Fitting an antibody to a DUF5666 domain

How does an antibody grip a surface that mixes charged side chains, aromatic rings and exposed backbone? Polar groups give up water on binding and need replacement partners, while rings and carbon chains need a close fit. That is the problem posed by this site on a DUF5666 domain-containing protein from Corallococcus.

The target sequence: MVDAIYTGMVYSVSSKEVVISDKGTHLPLEIGAGTRVLRDGKAISVTQLKEGEKVRAVVNLVGKSHTREIAVLTGAKARRAAGLR

The starting antibody Fv: VH: DVQLQESGPSLVKPSQTLSLTCSVTGDSVGSRMWSWIRKFPGNRLEYMGYVNYSGDASYNPSLKSRISITRDTSKNQYYLDLNSVTTEDTATYYCANMSSHYWGQGTLVTVSA VL: DIVLTQSPATLSVTPGNSVSLSCRASQSINNALHWYQQKSHESPRLLIKYGSTLLSGIPSRFSGSGSGTDFTLSINSVETEDFGMYFCQQANEGHTTFGGGTKLEIK

The two are predicted to dock like this:
């Protein structure tokens, strides 16, 4: 299985899609039943994400791309996550 | 659905602080990024800055020594304070959420002695 | 900051003819470019997001193209209601800028 890791700021939120932004690049992330959204290690609903939060997203690229996880980052975690894939 | 309404004075004297309020209905101020934009008499638009969910703000560098954007989640409002105004600050001021395309009607503020 | 240069500043057109409006960015913004229309005494109205995605309710005579630094708004068969100002806007993590605008006016 091939996963891609993206980091960015939450730009827009809906129950079916989260758009994240990194330096003018907007990446739409499809939200499905299997998508986990985490804040401080705890599951939250996708609609609890706030515009401006820094997040790390794990996207499975095999076949139809789908989002496995969106995790809210704070402080040093945001910086450490930026180096992944 | 979501509505934004600017309020504040229409006339401000030079050297004073221009203070505007944006009242938001249909959504939570604490969940989005909220912006101020102004349109000058020459139809030029200028993005002034935003305040985000945590109360942190980001400002246009050309305004950063004079501008403050704040919010009050209990009143579901956010605010613009622009210090030390001159006649060059005469403009129509809009509150907006840029990602969801909500704009207020705009309010004309004239800076005149 | 990213500078958006719109051209022409004014475009005079007879209704029924087609026009293209240009927006050039000082550096690549991939597809993070939006087009607004603003008529007299109205708030800006979003027409096209992300370079080419037409908003619901906007007539199909409007279209957008381009990516990177060069973007175009096209209006096929201009109607009298289309006259007004057109602005491009680049979007990023909360640092946005607008182009100087193109005035579309009746010839």
């Amino acid at each position: 299985m091939v996963d891609a890791i993206y980091t960015g700021m939450v730009y827009s939120v809906s129950s079916k899609e989260v758009v994240i932004s990194d330096k003018g690049t907007h990446l739409p992330l499809e939200i499905g039943a299997g998508t986990r959204v985490l804040r401080d290690g705890k599951a939250i609903s996708v609609t609890q994400l706030k515009e401006g939060e820094k997040v790390r997203a794990v996207v499975n690229l095999v076949g139809k791309s789908h989002t496995r996880e969106i995790a809210v980052l704070t402080g040093a975690k945001a910086r450490r996550a930026a180096g992944l894939r | 659905d979501v509505q934004l309404q600017e309020s504040g004075p229409s006339l401000v004297k030079p050297s004073q602080t221009l203070s505007l309020t944006c009242s938001v209905t249909g959504d939570s101020v604490g969940s989005r990024m909220w912006s101020w934009i102004r349109k000058f008499p020459g139809n030029r638009l200028e993005y002034m800055g935003y305040v985000n969910y945590s109360g942190d703000a980001s400002y246009n560098p050309s305004l950063k020594s004079r501008i403050s954007i704040t919010r009050d989640t209990s009143k579901n409002q956010y605010y613009l304070d622009l210090n030390s105004v001159t006649t060059e600050d005469t403009a129509t001021y809009y509150c907006a959420n840029m990602s969801s395309h909500y704009w207020g009607q705009g309010t004309l503020v004239t800076v005149s002695a | 900051d990213i500078v958006l240069t719109q051209s022409p500043a004014t475009l005079s057109v007879t209704p029924g003819n087609s026009v293209s409006l240009s927006c050039r960015a000082s550096q690549s913004i991939n597809n993070a470019l939006h087009w607004y229309q603003q008529k007299s005494h109205e708030s800006p109205r979003l027409l096209i997001k992300y370079g080419s995605t037409l908003l619901s309710g906007i007539p199909s005579r409007f279209s957008g193209s381009g990516s990177g630094t060069d973007f175009t708004l096209s209006i096929n068969s201009v109607e009298t209601e289309d006259f007004g100002m057109y602005f491009c806007q680049q979007a990023n993590e909360g640092h946005t800028t607008f182009g100087g605008g193109t005035k579309l006016e009746i010839k």

Residues are numbered sequentially along each chain, and antibody residues are marked heavy or light. All structures and effects here come from comparing computed models, and none is measured. Each mutant is compared with the parent, the best design up to that point.

1. What happens when heavy R32E reverses a charge in CDR-H1? Predicted affinity falls sharply. In the parent, the arginine lies against target E51 and forms a salt bridge with it. The mutant cannot be placed reliably, plausibly in part because one carboxylate would now face another.

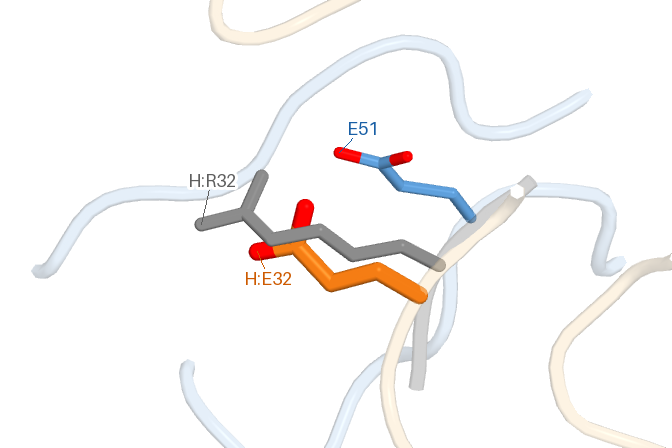
Heavy R32E near target E51, overlaid on the parent's pose, with the old side chain gray, the new one orange and target residues blue. Dashes in these pictures mark polar contacts in a single prediction; some don't hold up in repeat predictions, and the text doesn't count them.

2. How do heavy R32N, light Y50G and light N92D fare together? The mutant ranks far worse, and its placement is uncertain. Asparagine cannot supply the salt bridge to target E51, and glycine removes the ring that touches and hydrogen-bonds to target H26. Light N92 only grazes the target, but the damage cannot be assigned to any one change.

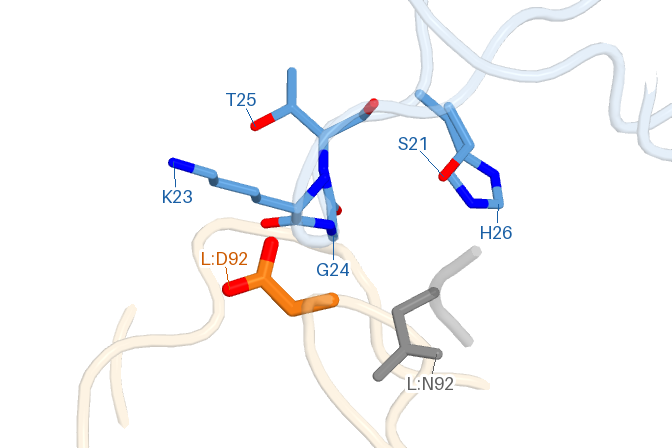
Light N92D overlaid on the parent's pose, near target K23, G24, T25 and H26.

3. Does heavy G30Y make a difference? The predicted effect is neutral, so the parent stays. Glycine hardly reaches target K50, whereas tyrosine rests against it. An aromatic ring suits the carbon stem of a lysine, yet this added contact brings no evident benefit.

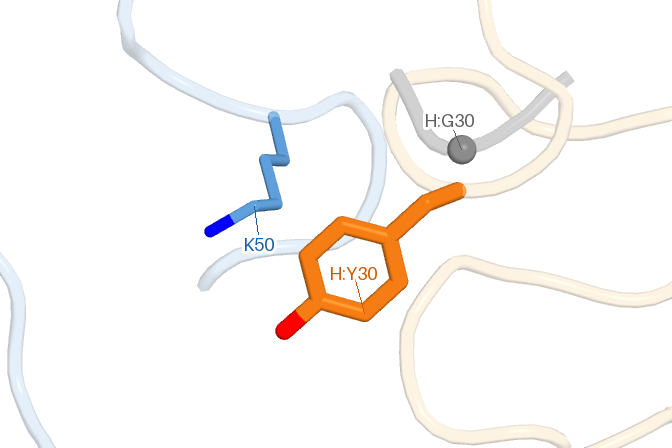
Heavy G30Y beside target K50.

4. What does heavy M33R do? Predicted affinity rises, and this mutant becomes the parent. Arginine keeps methionine's contact and backbone hydrogen bond with target E51 but no longer touches target M9 or G52. Next door, heavy R32 trades its salt bridge for hydrogen bonds to the backbone of target T47 and L49, while heavy S99 loses its bond to target E51. The gain may come from this rearrangement, or from extra positive charge near the glutamate.

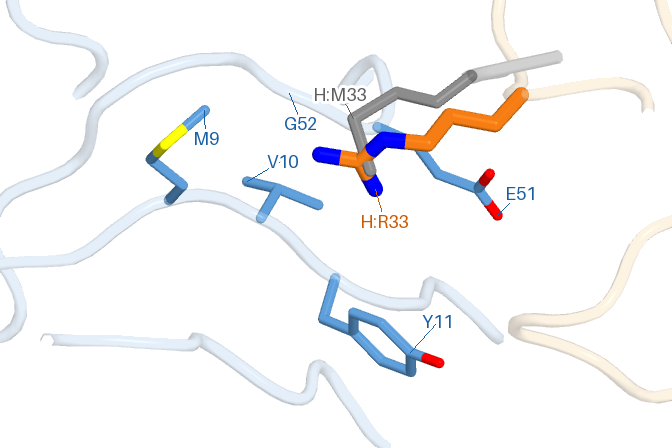
Heavy M33R with target M9, V10, Y11, E51 and G52.

5. Can glutamine stand in for arginine, as heavy R32Q? The mutant ranks far worse, and no dependable complex emerges. Glutamine can donate hydrogen bonds, but it is shorter and uncharged. It probably cannot both lie along target E51 and reach the backbone of target T47 and L49.

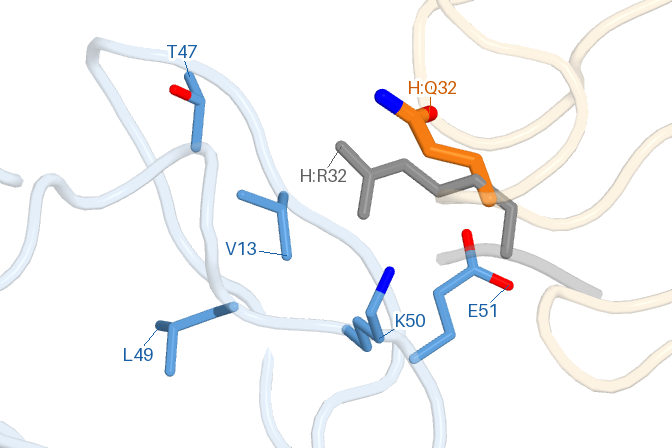
Heavy R32Q with target T47, L49, K50 and E51.

6. What about heavy R32L, Y53L and S99Q at once? The predicted effect is strongly negative, with no trustworthy placement. Leucine at heavy 32 has no side-chain donors for the target backbone. The other changes replace the ring against target K50, G52 and E53 and the small hydroxyl bonded to the backbone of target Y11. Losing the arginine may be enough, though the three effects are inseparable.

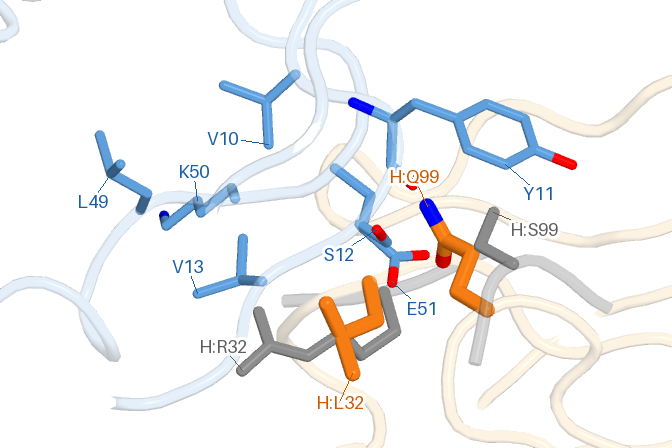
Heavy S99Q and R32L overlaid on the parent's pose, near target Y11, S12, L49 and E51.

7. How does the antibody respond to heavy R33M, heavy Y53K and light N92T? Predicted affinity drops steeply, and the model cannot settle on a complex. Methionine at heavy 33 gives a defined interface in the starting design, and light N92 only brushes target G24 and H26. Suspicion therefore falls on heavy Y53K, which trades a ring for a positive charge near target K50, although this change is not isolated.

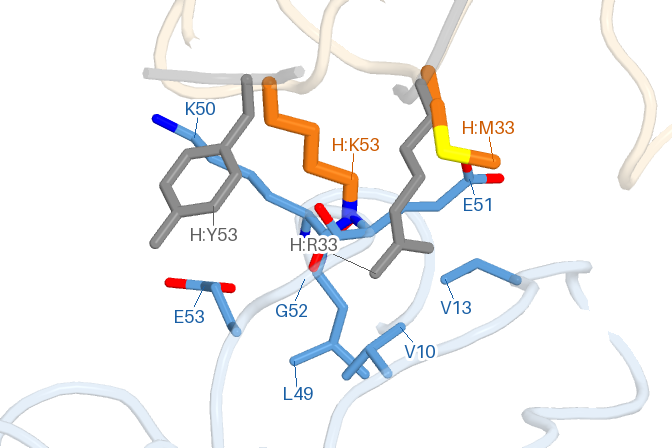
Heavy R33M and Y53K overlaid on the parent's pose, near target K50, E51, G52 and E53.

8. What if a small polar residue is used, as in heavy R32S? It is expected to hurt badly, leaving the antibody's position unresolved. Serine offers a hydroxyl, but presumably lacks the reach for the backbone of target T47 and L49, and it has no charge to complement target E51.

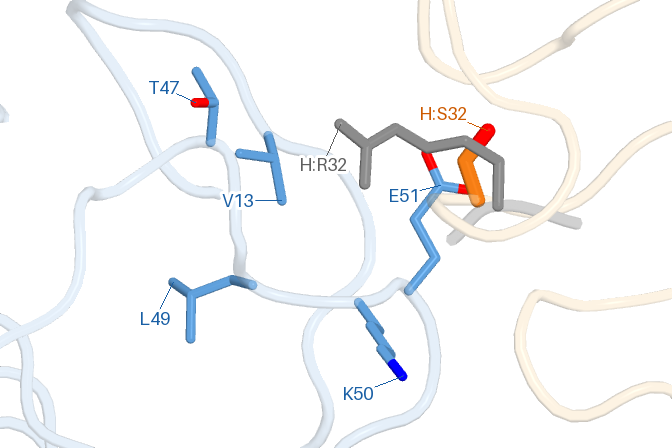
Heavy R32S overlaid on the parent's pose, near target T47, L49, K50 and E51.

9. What comes of heavy S100K in CDR-H3? The mutant ranks about level and is not kept. Serine makes only glancing contact, while lysine hydrogen-bonds to the backbone of target V13. Heavy S99 regains its bond to target E51, and heavy R32 returns to its salt bridge at the expense of its bonds to target T47 and L49. These exchanges appear to cancel.

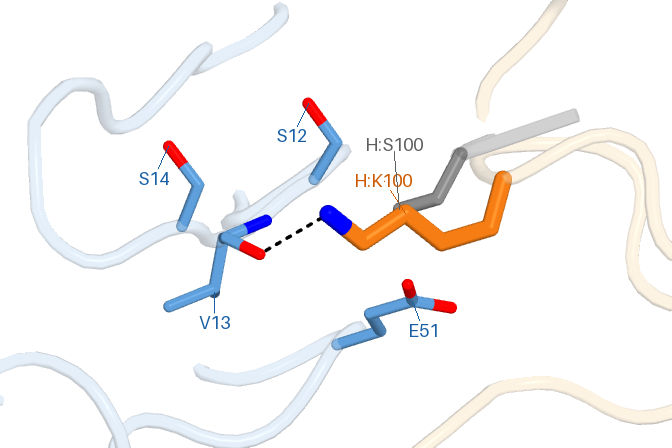
Heavy S100K with target S12, V13, S14 and E51.

10. How does heavy Y53E play out in CDR-H2? Predicted affinity falls. Tyrosine covers target K50, G52 and E53, whereas glutamate touches only target E51, a like charge. Heavy S31 gains contact with target K50 and light K49 forms a salt bridge with target E17, but light Y50 loses its hydrogen bond to target H26. A broad, neutral ring seems better suited to this acidic neighborhood.

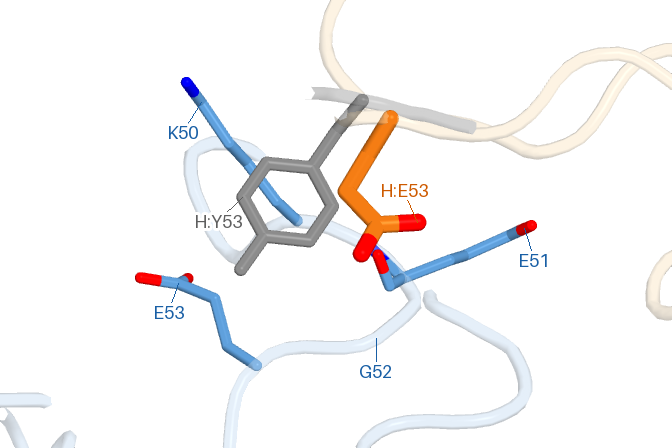
Heavy Y53E with target K50, E51, G52 and E53.

11. What follows from removing a side chain with heavy S31G? The predicted effect is negative. The backbone-to-backbone hydrogen bond with target E51 survives, but heavy R33 no longer nestles against that residue, and light Y50 loses its bond to target H26. Glycine may loosen the loop, though the contacts do not establish the cause.

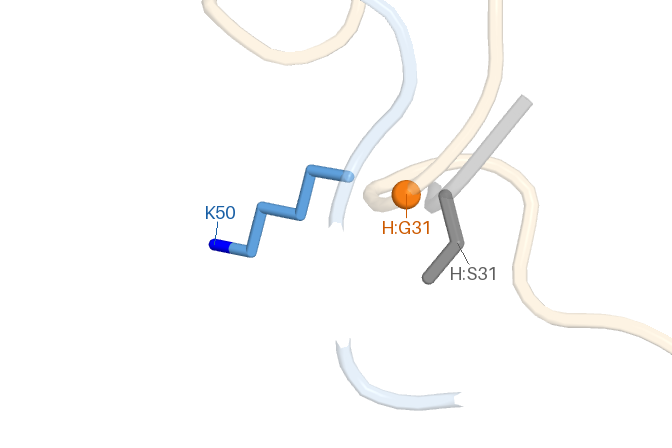
Heavy S31G beside target K50.

12. Where does the combination of heavy S99F, light Y50F and light A91I land? It ranks far worse. All three new side chains touch target Y11, light F50 also reaches target V19, and further hydrogen bonds appear, including one from the backbone of light I91 to target Y11. However, heavy 99 loses its bond to the backbone of target Y11, light 50 its bond to target H26, and heavy N97 its bond to target E51. The new contacts apparently do not repay these losses.

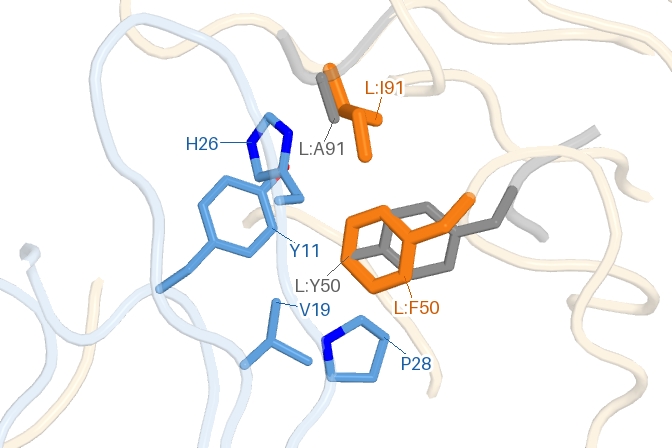
Light Y50F and A91I with target Y11, V19, H26 and P28.

13. And what of heavy S31L, light A32V and light N92F? Predicted affinity rises greatly, and this mutant becomes the parent. Heavy L31 keeps the backbone bond with target E51 and now leans on target Q48 and K50. Light V32 reaches target H26, where alanine has no consistent contact. Light F92 settles against target G24, which asparagine only grazes, and light E93 picks up target K23. Adding nonpolar surface while sparing the hydrogen bonds is a likely explanation, but no single change can take the credit.

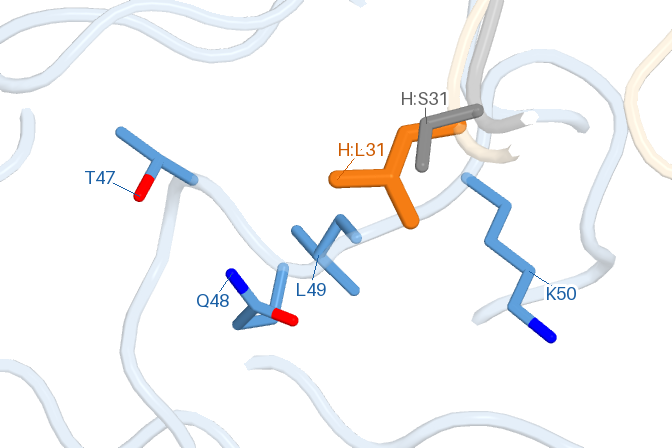
Heavy S31L with target T47, Q48, L49 and K50.

14. What is the effect of heavy R32P, heavy N97R and light Y50L? They are expected to hurt severely, and the model finds no convincing arrangement. Proline removes the donors that reach the backbone of target T47 and L49, and leucine removes the hydroxyl near target H26. Arginine at heavy 97 could in principle pair with target E51, but is much longer than the asparagine bonded there. The individual effects remain unknown.

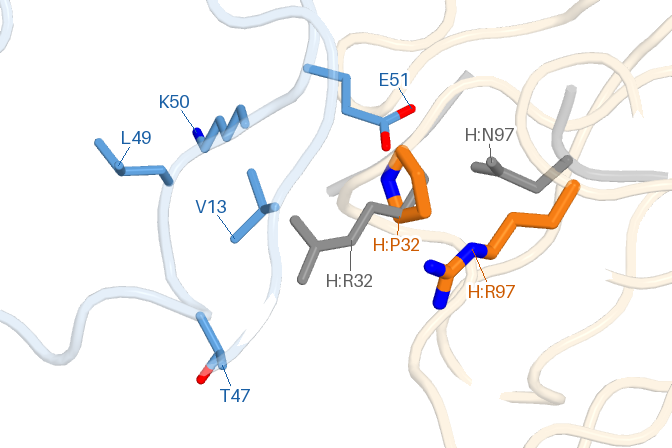
Heavy R32P and N97R overlaid on the parent's pose, near target T47, L49, K50 and E51.

15. Does a large aromatic residue suit the site, as heavy R32Y? Predicted affinity falls a long way, and the complex is poorly defined. Tyrosine has bulk and a hydroxyl, but lacks arginine's flexible stem and charged tip. Size alone seems insufficient between target E51 and the backbone of target T47 and L49.

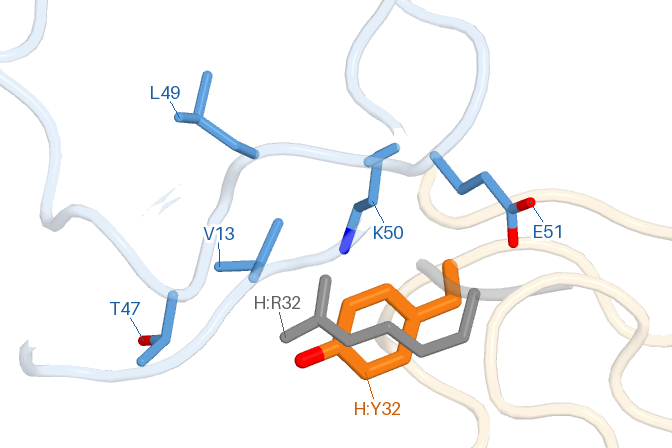
Heavy R32Y with target T47, L49, K50 and E51.

16. What do heavy S99Q, light V32F and light Y50F do together? The mutant ranks far worse. Contact spreads: heavy Q99 adds target E51, light F32 adds target G24 and T25, and light F50 adds target Y11, while light N30 bonds to the backbone of target G24. But the hydrogen bonds from heavy 99 to target Y11 and from light 50 and A91 to target H26 disappear, as does the contact of light E93 with target K23. Bulk may be displacing well-placed polar groups.

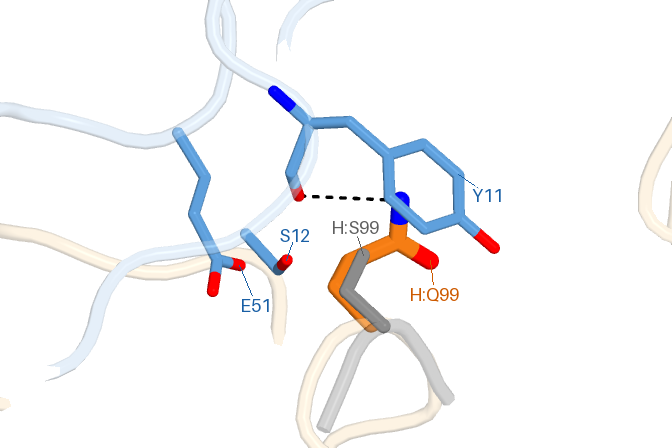
Heavy S99Q with target Y11, S12 and E51.

The best design overall is mutant 13, which carries heavy S31L and M33R with light A32V and N92F. It ranks far better than the start, and its interface is predicted with confidence.

Its sequence: VH: DVQLQESGPSLVKPSQTLSLTCSVTGDSVGLRRWSWIRKFPGNRLEYMGYVNYSGDASYNPSLKSRISITRDTSKNQYYLDLNSVTTEDTATYYCANMSSHYWGQGTLVTVSA VL: DIVLTQSPATLSVTPGNSVSLSCRASQSINNVLHWYQQKSHESPRLLIKYGSTLLSGIPSRFSGSGSGTDFTLSINSVETEDFGMYFCQQAFEGHTTFGGGTKLEIK

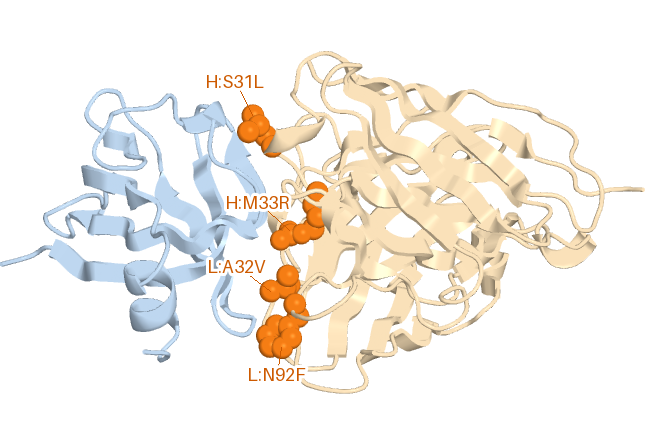
The final complex, with the target pale blue, the antibody pale orange and side chains that differ from the start as orange spheres.

For this target, the predictions favor surrounding E51 with positive charge and hydrogen-bond partners. Heavy 32 has the clearest preference, arginine, which can pair with target E51 or reach the backbone of target T47 and L49. Acidic, neutral polar and aromatic replacements all rank far worse. Arginine is also favored over methionine at heavy 33, and tyrosine over glutamate at heavy 53.

Less directly, the predictions support keeping heavy N97 for target E51, the small hydroxyl of heavy S99 for the backbone of target Y11, and light Y50 for target H26. Around these, heavy L31, light V32 and light F92 are favored as a set, adding nonpolar contact with target Q48, K50, H26 and G24. What to avoid, by these models, is negative charge near target E51, glycine at heavy 31, and bulk that comes at the cost of existing hydrogen bonds.